# Minibinder variants against an OmpA family protein

The target is an OmpA family protein from Varunaivibrio sulfuroxidans.

Target sequence: MQVLFPPEQTKIPDDALNALGTLAQRMKGNDALRLQLLAYAGGADLNASKARRLSLSRALSVRSHLIQSGVRSTRIDVRALGDKSSKGDPNRVDITIVER

Starting binder: MERLRRKYEILLELLMEFLRLLIEKYKEEGPEHRRNIYRQLYEMFKDNAEAPESDDVDEEDLDILFKVMENMRYDYNGESAREIYAAFRRVLNQ

Folding the sequences together gives this model.
């Protein structure tokens, strides 16, 4: 699952909220699951350091939303990868479901 | 500019202190992946503090520090963490 962000923005787009809600319900139904959030940011005015911090802010916006939707905070891991996207939209958060 | 950078540096030190509390709190009790998150965040901000960009501190940089602090508070709310958070909020609101 991916959440796409407009350039330089960290607010979760409204069109992602339903999918995140469904994900939160799946997480609440199975305590064996964890989430990994891999966040990226790109832009003409972003050096590597600012890209990493912007990507972190995006991951944390998604994490906060999932926590507010009832997912225990310690089940949600984040990685801020900044401008190191090799494929796909450089302004996104990838969400991976992991067992354990 | 200078006031914003000074504010950022103070907030960053407080955030790194909070992250050290989380690393120590979960050193022997928490799952490996959770300890790795706190350690990775600490190292990320430690690298930025030791080799800062020349003059690129803005309000979004402060907002990022606040967002990290708010997120990490979900993971630990002991007395020391509350004291650091109170100091953080005091500086942020000035």
């Amino acid at each position: 699952m991916q959440v796409l962000f407009p350039p330089e923005q960290t607010k979760i787009p409204d069109d992602a909220l339903n999918a995140l809600g469904t994900l939160a319900q799946r997480m609440k139904g199975n305590d064996a699951l964890r989430l990994q959030l891999l966040a990226y940011a790109g832009g003409a005015d972003l050096n590597a350091s600012k890209a990493r911090r912007l990507s972190l802010s995006r991951a944390l916006s998604v994490r906060s939303h999932l926590i507010q939707s009832g997912v225990r905070s310690t089940r949600i891991d984040v990685r801020a990868l900044g401008d190191k996207s090799s494929k796909g939209d450089p302004n996104r958060v990838d969400i991976t479901i992991v067992e354990r | 500019m200078e006031r914003l950078r000074r504010k950022y540096e103070i907030l960053l030190e407080l955030l790194m202190e909070f992250l050290r509390l989380l690393i120590e709190k979960y050193k022997e009790e928490g799952p490996e992946h959770r300890r790795n998150i706190y350690r990775q965040l600490y190292e990320m901000f430690k690298d930025n503090a030791e080799a800062p960009e020349s003059d690129d501190v803005d309000e979004e940089d402060l907002d990022i520090l606040f967002k990290v602090m708010e997120n990490m508070r979900y993971d630990y709310n002991g007395e020391s963490a509350r004291e650091i958070y109170a100091a953080f909020r005091r500086v942020l609101n000035q």

All structures and binding effects here are computed predictions, not measurements, and could be mistaken.

## 1. I37→V

Binder I37, in helix 2, packed against D77 on a target strand. Predicted affinity after I37→V stood above that of the starting sequence, and the variant became the parent sequence.

Valine kept that contact, while binder H33 gained a hydrogen bond and binder R34 a salt bridge to the same aspartate. The shorter side chain probably let these neighbors approach, outweighing lost salt bridges to target K50.

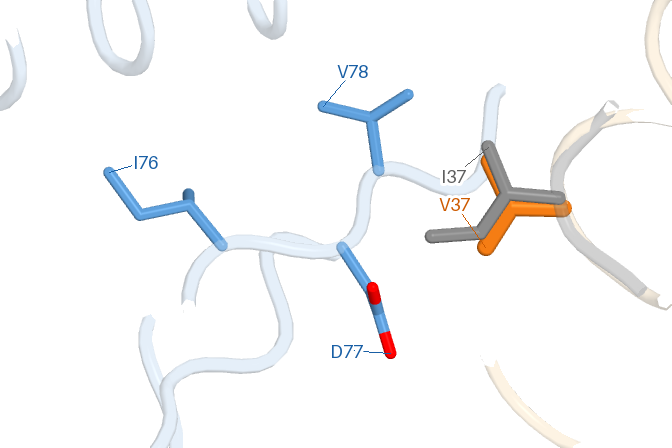
I37→V beside target I76, D77 and V78, with the old side chain gray, the new one orange and target residues blue. The close-ups each come from a single predicted structure, whose polar contacts are dashed; some don't hold up in repeat predictions, and the text doesn't count them.

## 2. H33→W

Binder H33, in helix 2, hydrogen-bonded to target R34 and D77 and packed on that arginine. The H33→W variant was predicted to bind less avidly than the parent sequence.

Tryptophan lay against target Q36, L38 and R79 instead. This packing apparently did not repay the lost hydrogen bonds.

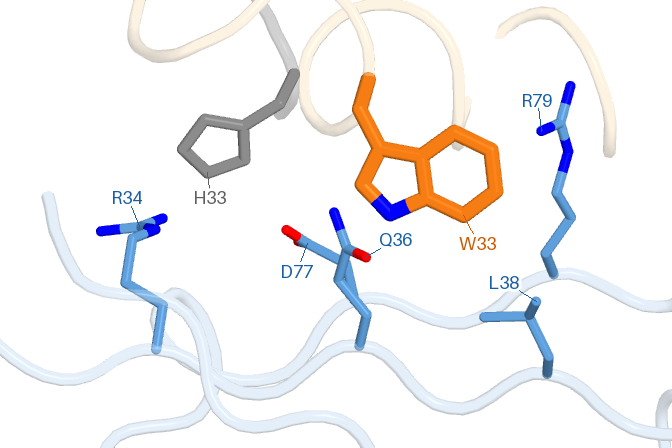
H33→W with target R34, Q36, L38, D77 and R79.

## 3. R34→Q and M44→K

In helix 2, binder R34 formed a salt bridge with target D77, hydrogen-bonded to the backbone of T74 and I76, and sat near R63. Binder M44 packed on target R52, R53 and L56. The pair's computed effect on binding was negative.

Glutamine retained only packing on target T74, and lysine brought a positive charge up against target R52. Either the lost polar bonds or the repulsion could have been responsible.

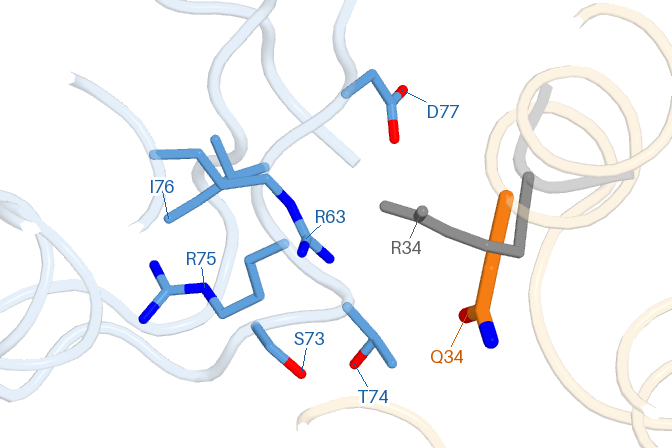
R34→Q with target R63, S73, T74, R75, I76 and D77.

## 4. D75→L

Binder D75, in helix 3, made a salt bridge to target R63, hydrogen-bonded to S73 and packed on T74. Given D75→L, the variant was expected to roughly equal the parent sequence in binding, and it was not adopted.

Leucine only grazed those residues, and the binder shifted. New interactions, including a salt bridge from binder E32 to target R100, may have offset the losses.

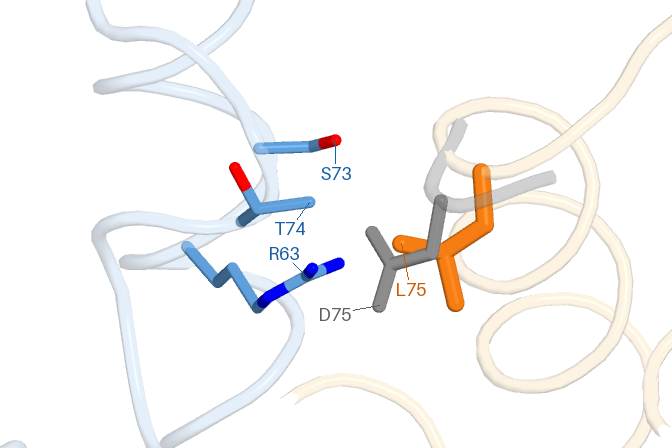
D75→L with target R63, S73 and T74.

## 5. H33→E and M44→K

Binder H33 bonded to target R34 and D77, while binder M44 rested on target R52, R53 and L56. Following both replacements, the target was predicted to be bound far more weakly than by the parent sequence.

Glutamate formed a salt bridge with target R34, but binder R34 and V37 lost their grip on target D77. Lysine again sat beside target R52. Like charges may have hurt at both sites, though neither replacement was tested alone.

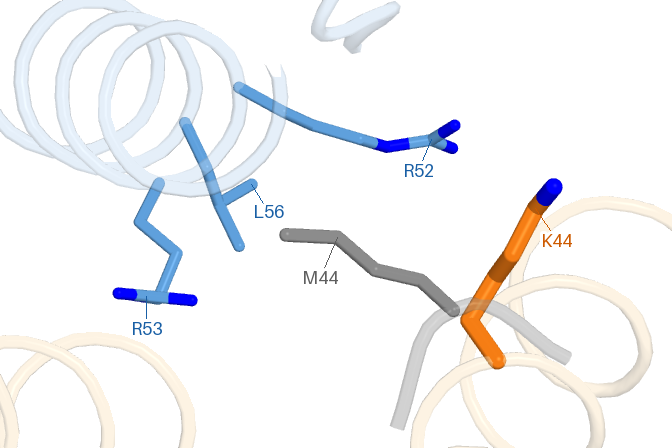
M44→K with target R52, R53 and L56.

## 6. M72→F

Binder M72, in helix 3, made only glancing contact with target R63. In the model, M72→F rendered the binder less sticky toward the target.

The ring packed on target R63, but binder R34 lost its salt bridge to target D77 and its hydrogen bond to the T74 backbone. The added bulk seems to have disturbed more valuable interactions.

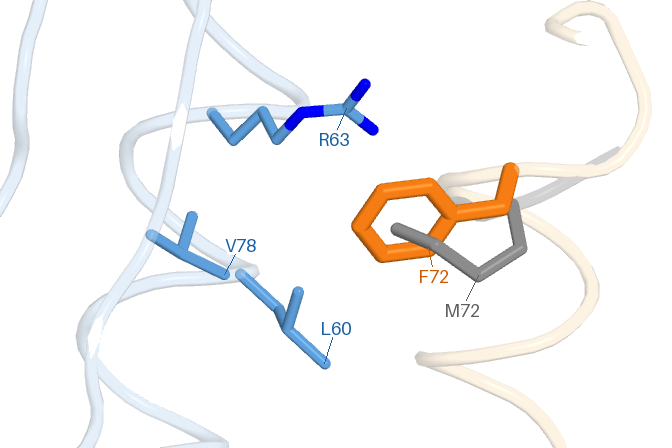
M72→F with target L60, R63 and V78.

## 7. D75→A

Binder D75 engaged target R63, S73 and T74. Predicted affinity after D75→A stood far below that of the parent sequence.

Alanine made no lasting contact, the binder shifted, and binder H33 lost its hydrogen bond to target D77. Since leucine was tolerated, the missing charge alone cannot explain this. Alanine may have been too small to support an equally good alternative arrangement.

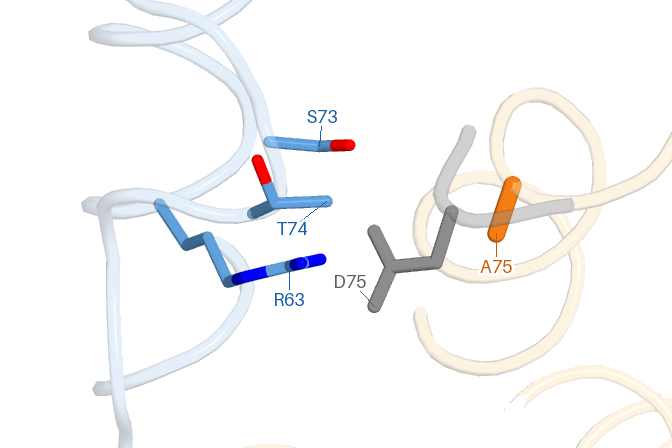
D75→A with target R63, S73 and T74.

## 8. H33→Y

Binder H33 linked target R34 and D77 through hydrogen bonds. The H33→Y variant was expected to bind far less avidly than the parent sequence.

The binder shifted, and tyrosine packed on target T74, which binder R34 no longer held. As with tryptophan, a larger ring apparently could not reproduce histidine's bonding geometry.

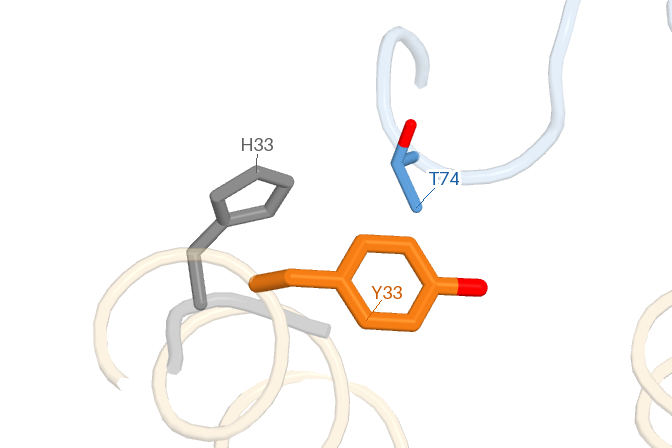
H33→Y with target T74, the old binder superimposed on the new pose.

## 9. M44→Q

Binder M44 lay across target R52, R53 and L56. The computed effect of M44→Q on binding was about neutral, and methionine stayed.

Glutamine packed only on target R52, but binder E60 gained a salt bridge to target R53, and binder I64 reached target L56 and S57. These gains may have compensated, and glutamine, unlike lysine, added no charge beside the arginines.

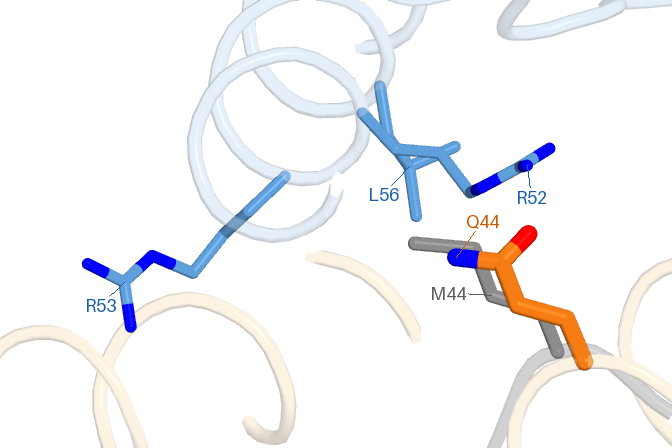
M44→Q with target R52, R53 and L56.

## 10. F45→D

Binder F45, in helix 2, packed on L56 in a target helix. Given F45→D, the variant was expected to fall far short of the parent sequence in binding.

Aspartate found no stable partner, and the binder docked differently. Burying a carboxylate against leucine is costly, so this spot probably needed a nonpolar side chain.

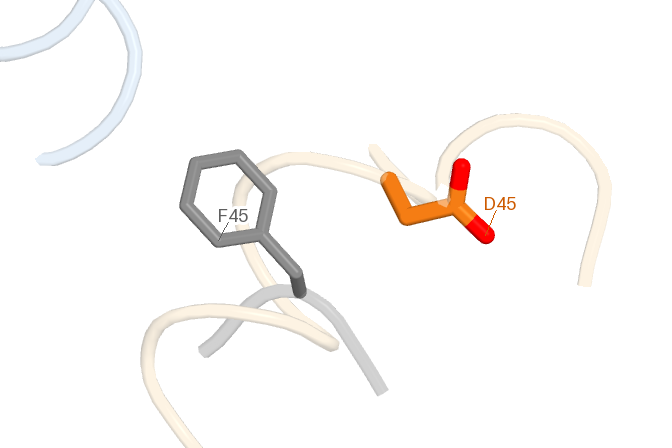
F45→D, with the old binder superimposed on the new pose and no target residue near enough to draw.

## 11. Q40→M

Binder Q40, in helix 2, only brushed target R52 and R79. Following Q40→M, the target was predicted to be bound much more weakly than by the parent sequence.

The binder took a different pose, with methionine loosely near target L60, R63 and V78. Glutamine's faint contacts did not explain so large a loss.

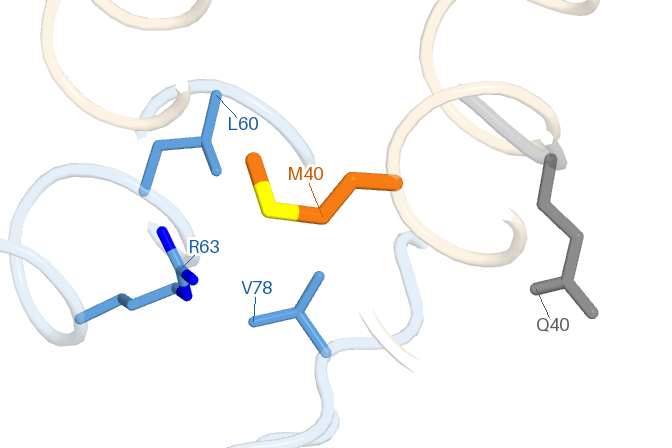
Q40→M with target L60, R63 and V78, the old binder superimposed on the new pose.

## 12. I64→L

Binder I64, in helix 3, packed on target R53. In the model, I64→L made the binder stickier toward the target, and this variant became the parent sequence.

Leucine kept target R53 and also reached L56 and S57. Branching farther from the backbone probably fitted it better to this helical surface, and leucine also tends to favor helices more than isoleucine does.

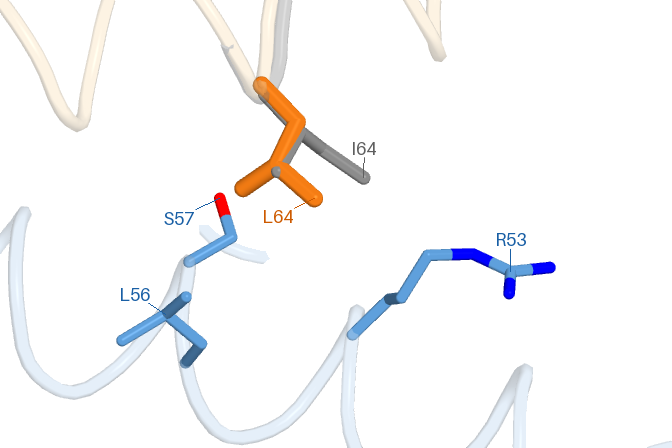
I64→L with target R53, L56 and S57.

## 13. H33→R

In the new parent sequence, binder H33 packed on target R34 and hydrogen-bonded to D77. Predicted affinity after H33→R stood far below the parent's.

The new arginine held no steady contact, the binder shifted, and binder R34 lost its hydrogen bonds to the backbone of target T74 and I76. A long cation may have been hard to seat near target R34 in this sequence.

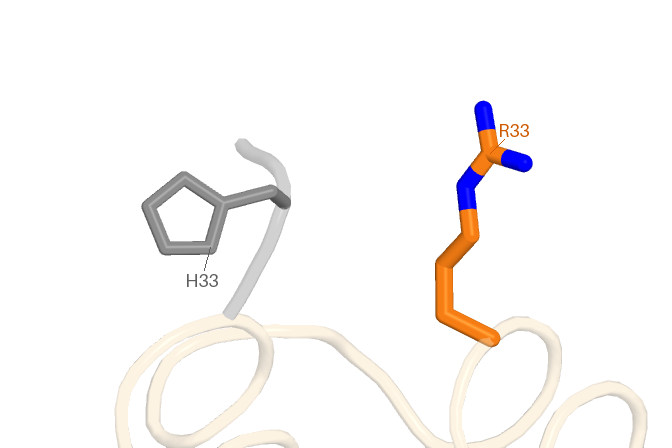
H33→R, with the old binder superimposed on the new pose and no target residue near enough to draw.

## 14. H33→R and M44→I

Binder H33 contacted target R34 and D77, and binder M44 covered target R52, R53 and L56. The double variant was predicted to bind far less avidly than the parent sequence.

The binder again shifted, leaving arginine at the fringe of target T74 and isoleucine at the fringe of L56 and L60. H33→R had already caused a large predicted loss alone, so isoleucine's contribution was unclear.

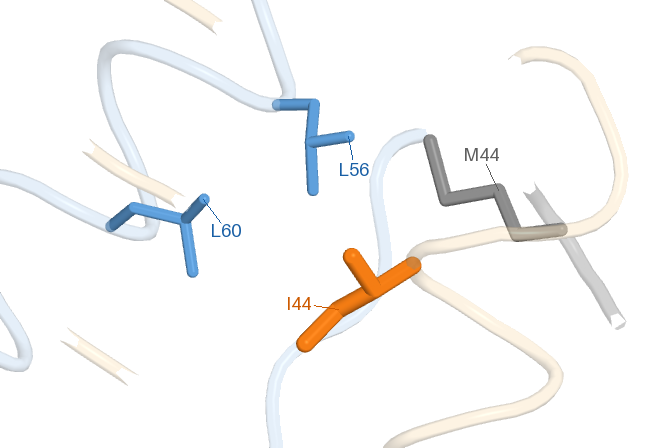
M44→I with target L56 and L60, the old binder superimposed on the new pose.

## 15. N48→L and Y74→A

Binder N48, in helix 2, scarcely reached target S49 and R53. Binder Y74, in helix 3, packed on target I67 and S73 and hydrogen-bonded to S73 through its own backbone. The pair's computed effect on binding was positive, and both replacements entered the parent sequence.

Leucine packed on target R53, plausibly along its aliphatic stem. Alanine gave up the ring's packing but kept the backbone bond. Neither replacement could be credited individually.

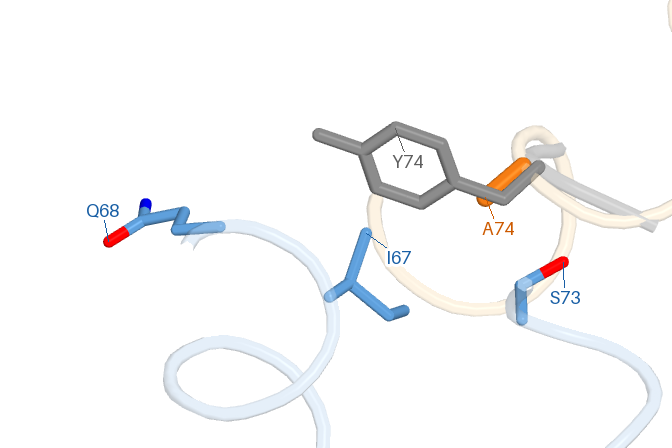
Y74→A with target I67, Q68 and S73.

## 16. Y26→M and H33→R

Binder Y26, in helix 1, lightly touched target T74, while binder H33 contacted target R34 and D77. Given both replacements, the variant was expected to roughly match the parent sequence in binding, and neither was retained.

Methionine made no consistent contact. This time arginine formed a salt bridge with target D77 and packed on target R34 despite their like charges. Its fit evidently depended on context, though Y26→M and the recently inherited replacements could not be separated as causes.

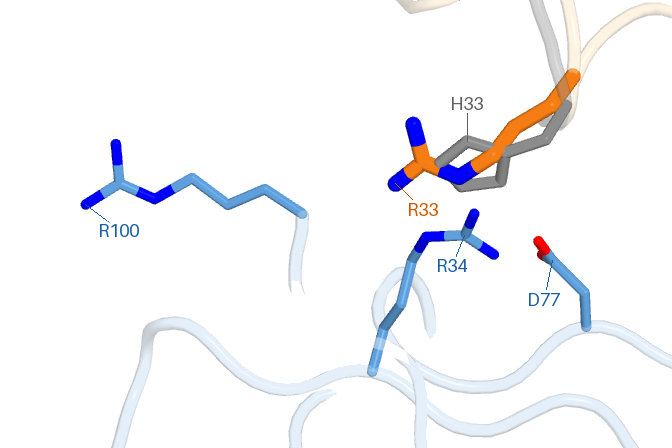
H33→R with target R34, D77 and R100.

## The resulting design

The best design overall was variant 15, carrying I37→V, N48→L, I64→L and Y74→A. It was predicted to bind far better than the starting binder, with a confidently modelled interface.

Final binder: MERLRRKYEILLELLMEFLRLLIEKYKEEGPEHRRNVYRQLYEMFKDLAEAPESDDVDEEDLDLLFKVMENMRADYNGESAREIYAAFRRVLNQ

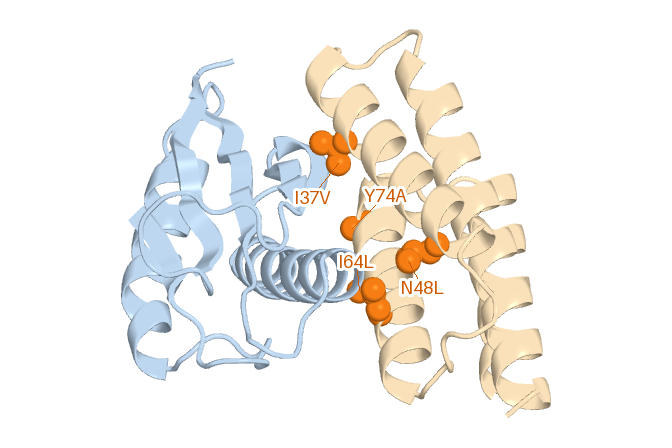
The final complex, with the target pale blue, the binder pale orange and side chains that differ from the start as orange spheres.

## What the predictions favor

Along the target helix bearing R53, L56 and L60, the predictions favored nonpolar packing from binder L41, F45, L64 and V68. Binder L48 joined them, though it was introduced only alongside A74. Position 44 accepted methionine or glutamine, while lysine appeared only in variants predicted to bind worse.

Around target D77, the favored arrangement was binder H33 and R34 for polar bonds, with a small V37 beside them. Binder D75 paired with target R63 and S73; leucine was tolerated there, but alanine was not. Position 74 bonded through its backbone and could do without a ring. Binder D61, K67 and N71 supplied polar contacts to target R53, S57, S61, R63 and S64, but were never varied.

The predictions argued against larger rings at binder positions 33 and 72, aspartate at 45 and methionine at 40, and made arginine at 33 a risk. Most large predicted losses came with a moved binder, whereas the gains came with added packing or polar bonds in the existing pose.